Designing an antibody against a Faecalibacterium ABM domain protein

A surface rich in carboxylates and amides is already well served by water, so a binder has to replace the hydrogen bonds it displaces. That is the problem posed by this site on an ABM domain-containing protein from Faecalibacterium, where acidic residues and glutamines lie among a few basic and nonpolar side chains.

The target sequence: MEHYKGDFTMEHMMLLVTYRMLPGQRDAFLQEVAAAGILAKVQQEDGFERYDYYLSAADPDELLIVEEWDSEAQQQAHVNTDHMAQLRAIKEKHVASTAMQRIAKAD

The starting antibody Fv: VH: EVQLVESGGGLVQPGGSLRLSCAASGFTFSDYRMSWVRQAPGKGLEWVSLIRPDGDTFYADSVKGRFIISRDNSKNTLYLQMNSLRAEDTAVYYCARLKTGRGFDVWGQGTTVTVSS VL: DIQLTQSPSFLSASVGDRVTITCRASQGINNLLAWYQQKPGKAPKLLIYGVDNLESGVPSRFSGSGSGTEFKLTISSLQPEDFATYYCQQAYRSSSITFGQGTRLEIK

In silico complex, binder last:
Amino acid sequence: MEHYKGDFTMEHMMLLVTYRMLPGQRDAFLQEVAAAGILAKVQQEDGFERYDYYLSAADPDELLIVEEWDSEAQQQAHVNTDHMAQLRAIKEKHVASTAMQRIAKAD
Amino acid sequence: EVQLVESGGGLVQPGGSLRLSCAASGFTFSDYRMSWVRQAPGKGLEWVSLIRPDGDTFYADSVKGRFIISRDNSKNTLYLQMNSLRAEDTAVYYCARLKTGRGFDVWGQGTTVTVSS
Amino acid sequence: DIQLTQSPSFLSASVGDRVTITCRASQGINNLLAWYQQKPGKAPKLLIYGVDNLESGVPSRFSGSGSGTEFKLTISSLQPEDFATYYCQQAYRSSSITFGQGTRLEIK
Repeated sequence: MEHYKGDFTMEHMMLLVTYRMLPGQRDAFLQEVAAAGILAKVQQEDGFERYDYYLSAADPDELLIVEEWDSEAQQQAHVNTDHMAQLRAIKEKHVASTAMQRIAKAD
Repeated sequence: EVQLVESGGGLVQPGGSLRLSCAASGFTFSDYRMSWVRQAPGKGLEWVSLIRPDGDTFYADSVKGRFIISRDNSKNTLYLQMNSLRAEDTAVYYCARLKTGRGFDVWGQGTTVTVSS
Repeated sequence: DIQLTQSPSFLSASVGDRVTITCRASQGINNLLAWYQQKPGKAPKLLIYGVDNLESGVPSRFSGSGSGTEFKLTISSLQPEDFATYYCQQAYRSSSITFGQGTRLEIK
């Protein structure tokens, strides 16, 4: 009875990605990301729906990214882009840890 | 050649129903978000509805609960079922493709819906 | 819903003039803004997407600018064929799209 693979509902994808920054480095991270033009490149990807950065009001070393993609396949293609490789290099300088949670869509 | 062709417009009484079709050709229809946009006589553009490749649907508040967007990817066709029509639904209805970068880069010629007693 | 307000609603100008149309959004839209030209009896034509990317085949006298909540379409040297109505459009999310009310441009 536990067949969990609803292919239609599993194609659309929403992720919450939390970065724990190295102390004091959130602004430098954001400046490098902006200088590299990464968000504009993400907005041109097939399947792009949402890619938003949110700054924690209470914790200056925490950053949340909300991502939404039309399909899991397009999100997987996103991970393999040159601008995501560039982001990973920027992360290595400024980010202490990353947590990722896939969010099931209601209904 | 990328092309969208609407059909199914006409004259209908208030409270009536009408179904619009949009035939797509020249591109991989199933990869794209598709939308209906309408324009009342002498007025501006109004977004009506959008459907994602996976079938998720969205509506403007003015049509929510009365209109149903759908697609048949095997026939490269977009549909708009319009129910409980009102005089303010009178417009030219355009089928449009939403490209990466969030502009509507391909439009049909439009089909006219007139709701009048 | 994100409202877009264009100014001016109506503009009369001469061939060769530089014209600017402004679009203001009720909130930030991450630069997911497009501009359209529509001539009487025709479907709209995409001019610019993502604030400042010129659609293929659109003359280079058209340009876009802006960020945050204020965006502009500029025609650097107005031509007779530019008589049209111009619309801005936001798609911050593809689930909720809105157009500005339009700007009618007449050539003197």

All structures and binding changes here come from a prediction model's assessment of each interface, with nothing measured. Numbering is sequential along each chain. Antibody residues are marked HC (heavy chain) or LC (light chain), and unmarked residues belong to the target.

At the start, HC Arg33 and HC Arg52 form salt bridges with the target's Glu49 and Asp70, while LC Leu32 rests against Gln43 and Phe48. Each variant is compared with the parent sequence, the best design so far.

HC R33Q + LC L32Y + LC S94T versus the parent sequence: a large predicted advantage to the parent. Glutamine cannot keep the salt bridges of HC Arg33 in CDR-H1, and tyrosine may crowd the CDR-L1 contact with Gln43 and Phe48. The variant cannot be placed reliably, so both explanations are inferences.

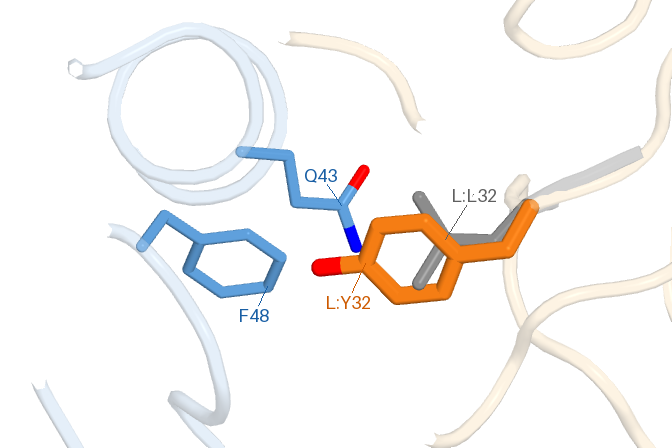
LC L32Y overlaid on the parent's pose, with the old side chain gray, the new one orange, and target Gln43 and Phe48 blue. Throughout, dashed lines are the polar contacts of just the one model drawn; a bond that most other predictions lack is treated as absent in the text.

Following HC P53F + HC G101L + LC Y92R, predicted binding is sharply reduced. The original residues, in CDR-H2, CDR-H3 and CDR-L3, only graze the target. Larger heavy-chain side chains may distort loops shaped by proline and glycine, but no dependable structure is available to show it.

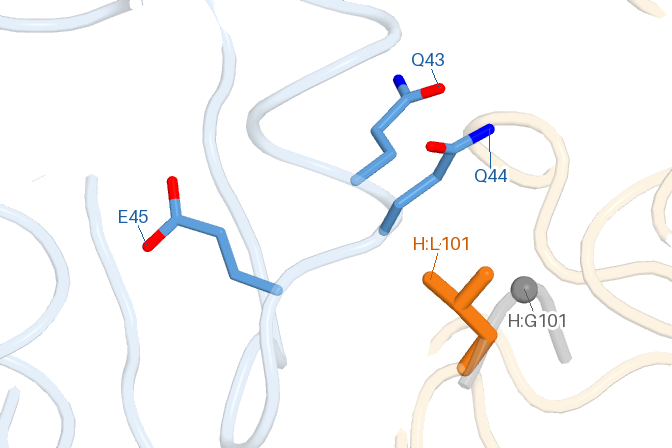
HC G101L beside target Gln43, Gln44 and Glu45.

In the HC D31E + HC R33K + LC S94T variant, predicted recognition of the target is far better. HC Lys33 keeps arginine's salt bridges and its hydrogen bond to the Phe48 backbone. In CDR-L3, LC Thr94 retains a side-chain hydrogen bond to Glu49 and trades a backbone bond for packing, while HC Glu31 just reaches Met10. The antibody shifts, bringing HC Pro53 against Met10, HC Thr100 against Phe48, and HC Lys99 into a salt bridge with Asp46. Similar chemistry seems to fit more snugly, and all three substitutions carry forward with shared credit.

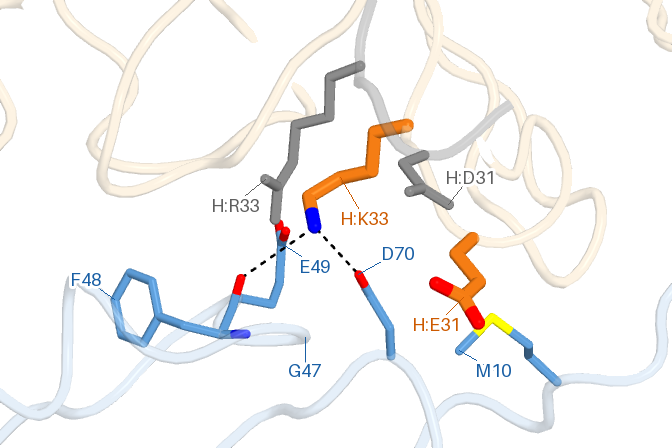
HC R33K and HC D31E with target Met10, Phe48, Glu49 and Asp70.

With HC D54F + HC K99H, predicted binding goes down steeply. HC Asp54 had only brushed Phe8, Met10 and His12, and the new contacts are uncertain. Phenylalanine may be too bulky there, and a mostly neutral histidine is unlikely to keep the CDR-H3 salt bridge to Asp46.

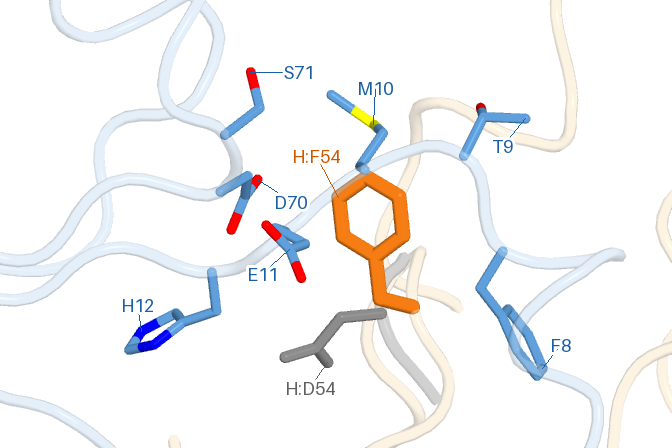
HC D54F overlaid on the parent's pose near target Phe8, Met10 and His12.

HC K33L + HC R102F versus the parent sequence: the prediction strongly favors the parent. No clear binding mode emerges. HC Arg102 had little contact, so the likelier cost is replacing the lysine between Glu49 and Asp70 with a hydrocarbon that cannot balance their charges.

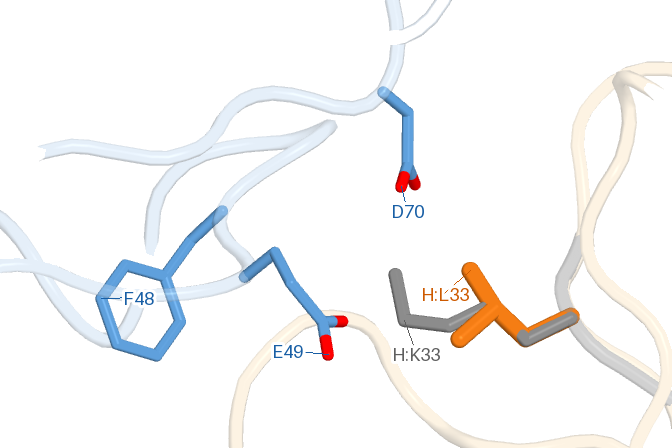
HC K33L overlaid on the parent's pose near target Phe48, Glu49 and Asp70.

Following HC P53H + HC D54S + HC T100M, modelled binding is greatly reduced. In the parent, HC Pro53 sits against Met10 and Asp70, and HC Thr100 hydrogen-bonds to Glu49 and the Phe48 backbone. Methionine lacks threonine's hydroxyl, a plausible cost, though the variant's placement is unresolved.

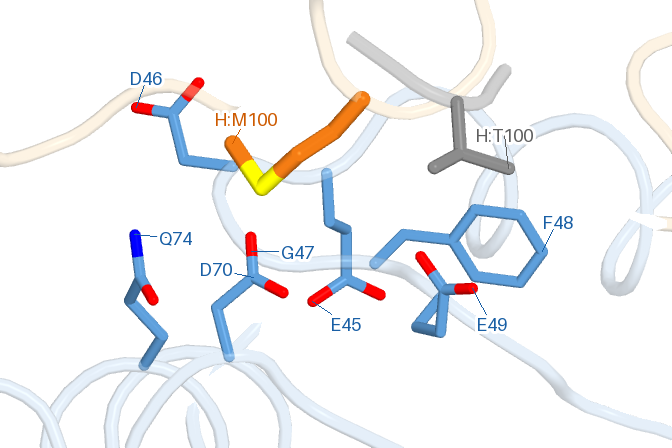
HC T100M overlaid on the parent's pose near target Asp46, Phe48 and Glu49.

In the HC P53I + LC N30L variant, predicted recognition is much poorer. LC Asn30 in CDR-L1 had hydrogen-bonded to Gln43 through its backbone and to Asp52 through its side chain. The new geometry is uncertain, but leucine cannot make the latter bond, and losing proline may loosen CDR-H2.

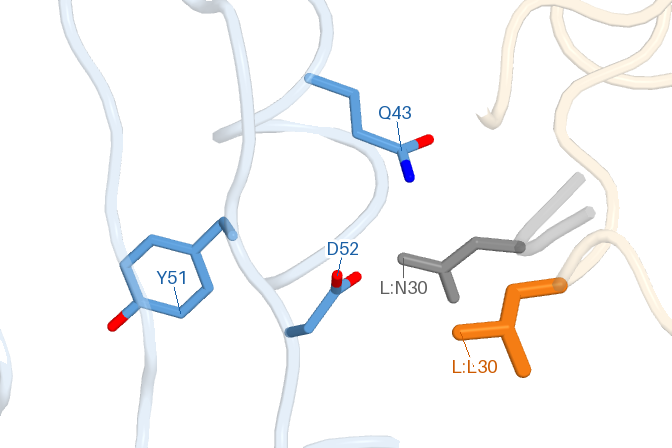
LC N30L overlaid on the parent's pose near target Gln43, Tyr51 and Asp52.

With HC E31K + HC G101Y, computed binding drops a long way. HC Lys31 gains a salt bridge to Asp46 as HC Lys99 loses its own. Where glycine offered a backbone hydrogen bond to Gln44, HC Tyr101 engages Ala40, Gln43 and Gln44. However, the antibody moves and CDR-H2 loses packing against His12 and Asp70, which may outweigh the local gains.

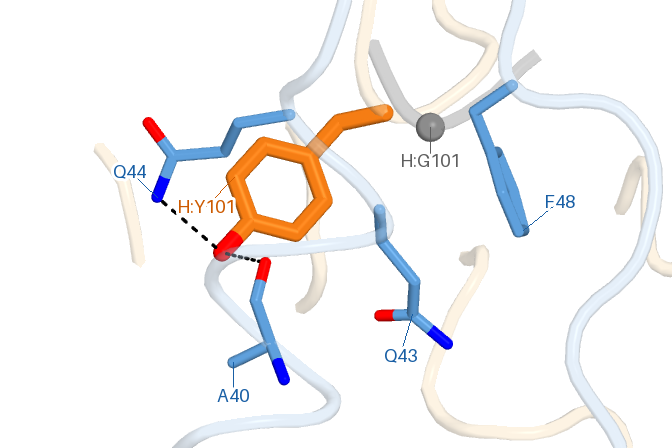
HC G101Y with target Ala40, Gln43, Gln44 and Phe48.

HC Y32S + LC E55Q versus the parent sequence: predicted advantage to the variant. These positions, in CDR-H1 and CDR-L2, make no lasting target contact before or after, and the salt bridge from HC Lys99 to Asp46 disappears. The contacts do not explain the gain. Both substitutions join the parent sequence.

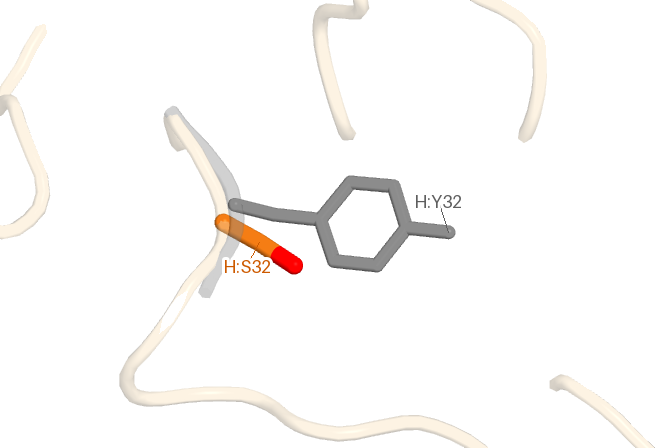
HC Y32S, with no target residue close enough to draw.

Following HC R52K + HC D54G, predicted binding is reduced. In the current parent, both CDR-H2 residues lie against His12, and HC Asp54 pairs with Lys105. The new lysine bridges to Glu49 instead, and glycine only skims the target, so the added bridge apparently fails to repay the losses.

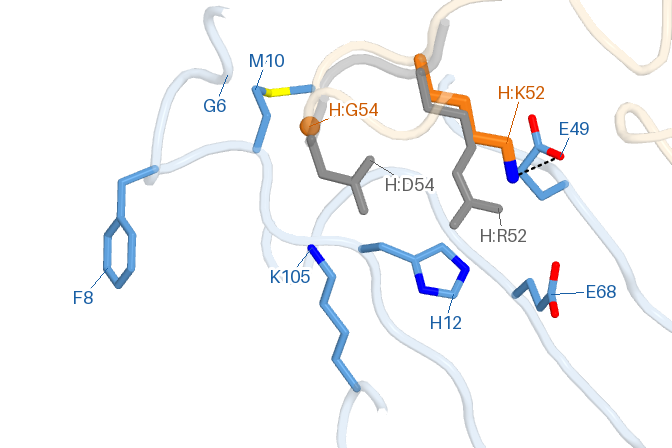
HC D54G and HC R52K with target His12, Glu49 and Lys105.

In the HC G55K + HC G101E + LC L32F variant, modelled recognition is far poorer. No trustworthy arrangement is found. Two glycines, one near Phe8 and one bonded to Gln44, acquire long charged side chains that their loops may not accommodate. Phenylalanine may also fit Gln43 and Phe48 less well than leucine.

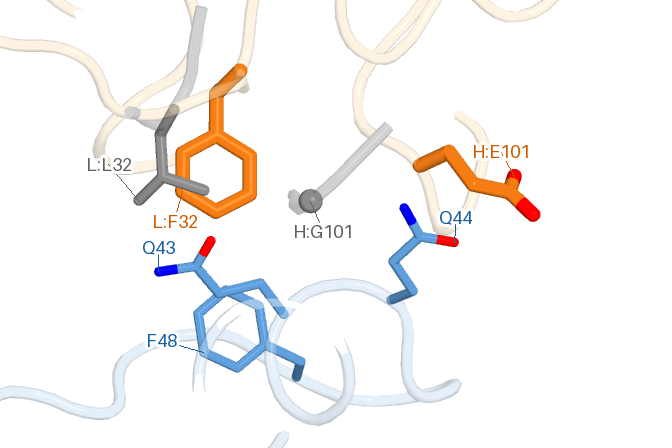
LC L32F and HC G101E with target Gln43, Gln44 and Phe48.

With HC G55T + LC Y49I + LC Y92F, predicted binding falls sharply. The framework residue LC Tyr49 had leaned on Gln44, a contact isoleucine loses, while the other two positions stay marginal. The antibody shifts, and HC Thr100 slides from Phe48 and Glu49 toward Gln44, Glu45 and Asp46, perhaps a less favorable seat.

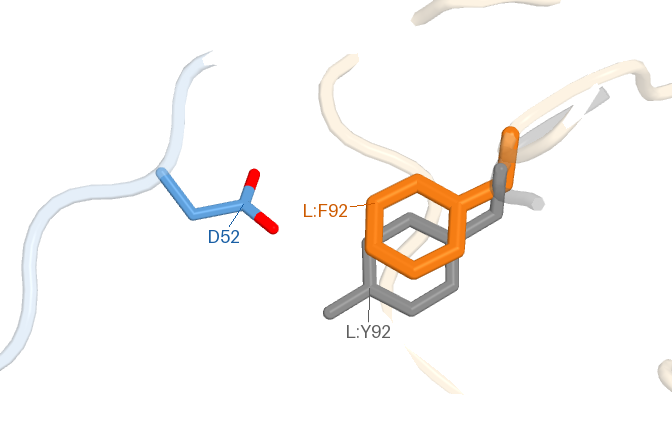
LC Y92F beside target Asp52.

HC D54A + LC L32W versus the parent sequence: a wide predicted margin for the parent. Alanine removes the carboxylate paired with Lys105, and tryptophan puts a large ring where leucine met Gln43 and Phe48. Either could hurt, and the complex is too uncertain to separate them.

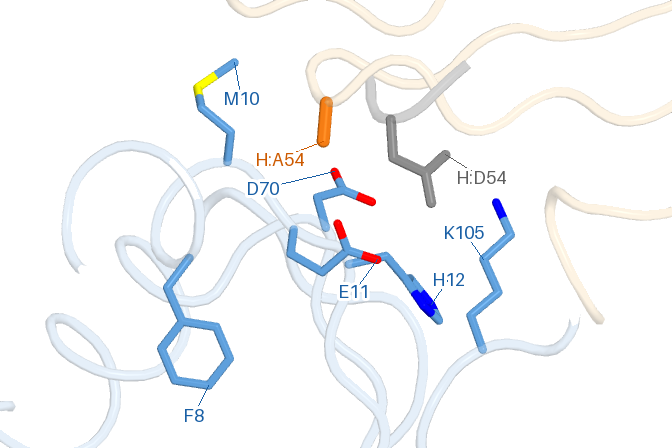
HC D54A with target Met10, His12 and Lys105.

Following HC G55R + LC Y49D, computed binding is much weaker. Arginine finds no stable partner where glycine grazed Phe8, and aspartate hardly reaches Gln44. HC Thr100 again loses its hold on Phe48 and Glu49, suggesting that LC Tyr49, HC Gly55 or both help orient the antibody.

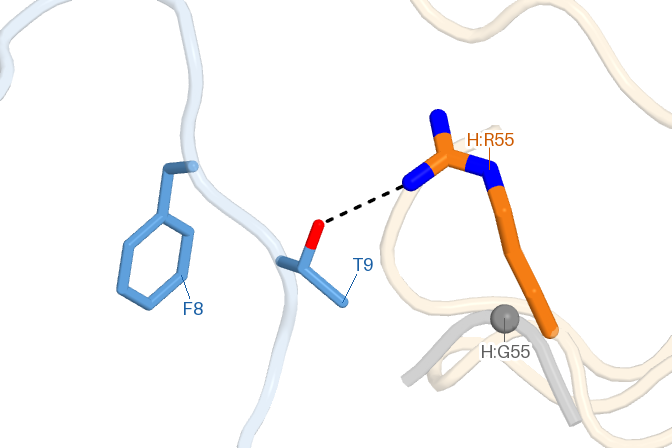
HC G55R near target Phe8 and Thr9.

In the HC K33R + LC T94H variant, predicted recognition is far worse. Arginine keeps the Asp70 salt bridge but loses lysine's links to Glu49 and Phe48. Histidine touches Glu49 without threonine's hydrogen bond, and HC Thr100 loses its bond there too. Arginine reached both acids in the starting design, so the histidine or the combination may be responsible.

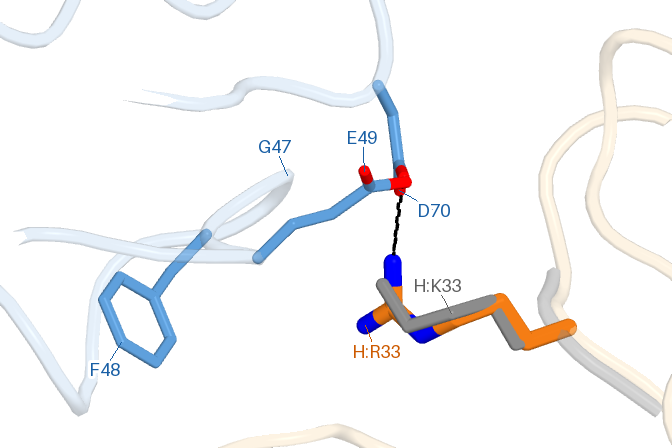
HC K33R with target Phe48, Glu49 and Asp70.

With LC Y92T + LC R93K, expected binding goes down heavily. LC Tyr92 had only brushed Asp52, but LC Arg93 formed a salt bridge with it, hydrogen-bonded to Tyr54 and lay against Arg50 despite their like charges. Neither replacement holds a contact. Arginine's flat, branched tip probably supplies something that charge alone cannot.

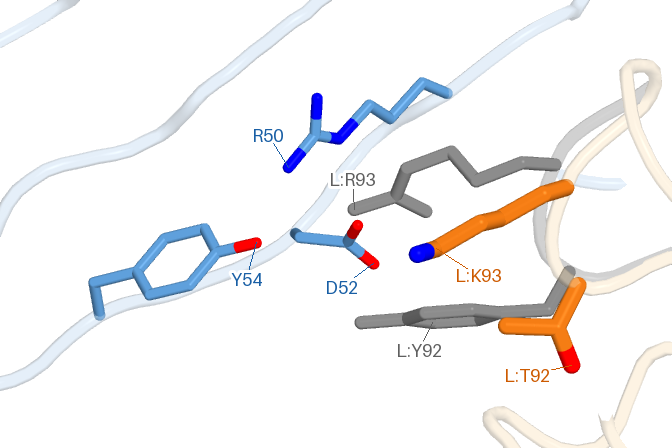
LC R93K and LC Y92T with target Arg50, Asp52 and Tyr54.

The best design overall carries HC D31E + HC Y32S + HC R33K + LC E55Q + LC S94T. Its interface is modelled with confidence, and it is predicted to bind far better than the start.

The final sequence: VH: EVQLVESGGGLVQPGGSLRLSCAASGFTFSESKMSWVRQAPGKGLEWVSLIRPDGDTFYADSVKGRFIISRDNSKNTLYLQMNSLRAEDTAVYYCARLKTGRGFDVWGQGTTVTVSS VL: DIQLTQSPSFLSASVGDRVTITCRASQGINNLLAWYQQKPGKAPKLLIYGVDNLQSGVPSRFSGSGSGTEFKLTISSLQPEDFATYYCQQAYRTSSITFGQGTRLEIK

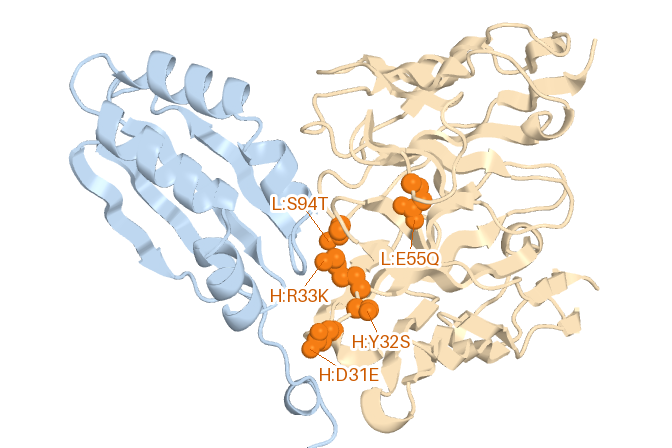
The final complex, with the target pale blue, the antibody pale orange, and side chains that differ from the start as orange spheres.

The predictions favor a binder that surrounds the target's Glu49 and Asp70 with complementary partners: lysine at HC 33 for both acids, and threonines at HC 100 and LC 94 for hydrogen bonds to Glu49. Around Asp52, they favor the amide of LC Asn30 and the guanidinium of LC Arg93. HC Pro53 packs against Met10, HC Asp54 and HC Asp56 answer Lys105, and LC Leu32 and LC Tyr49 cover the patch formed by Gln43, Gln44 and Phe48.

The predictions disfavor neutral residues at HC 33, aromatic rings at LC 32, and replacing HC Pro53, HC Asp54, HC Gly55 or HC Gly101. These substitutions always came with others, so their individual costs are inferred. Overall, the modelled site favors small adjustments that preserve its polar network over added bulk.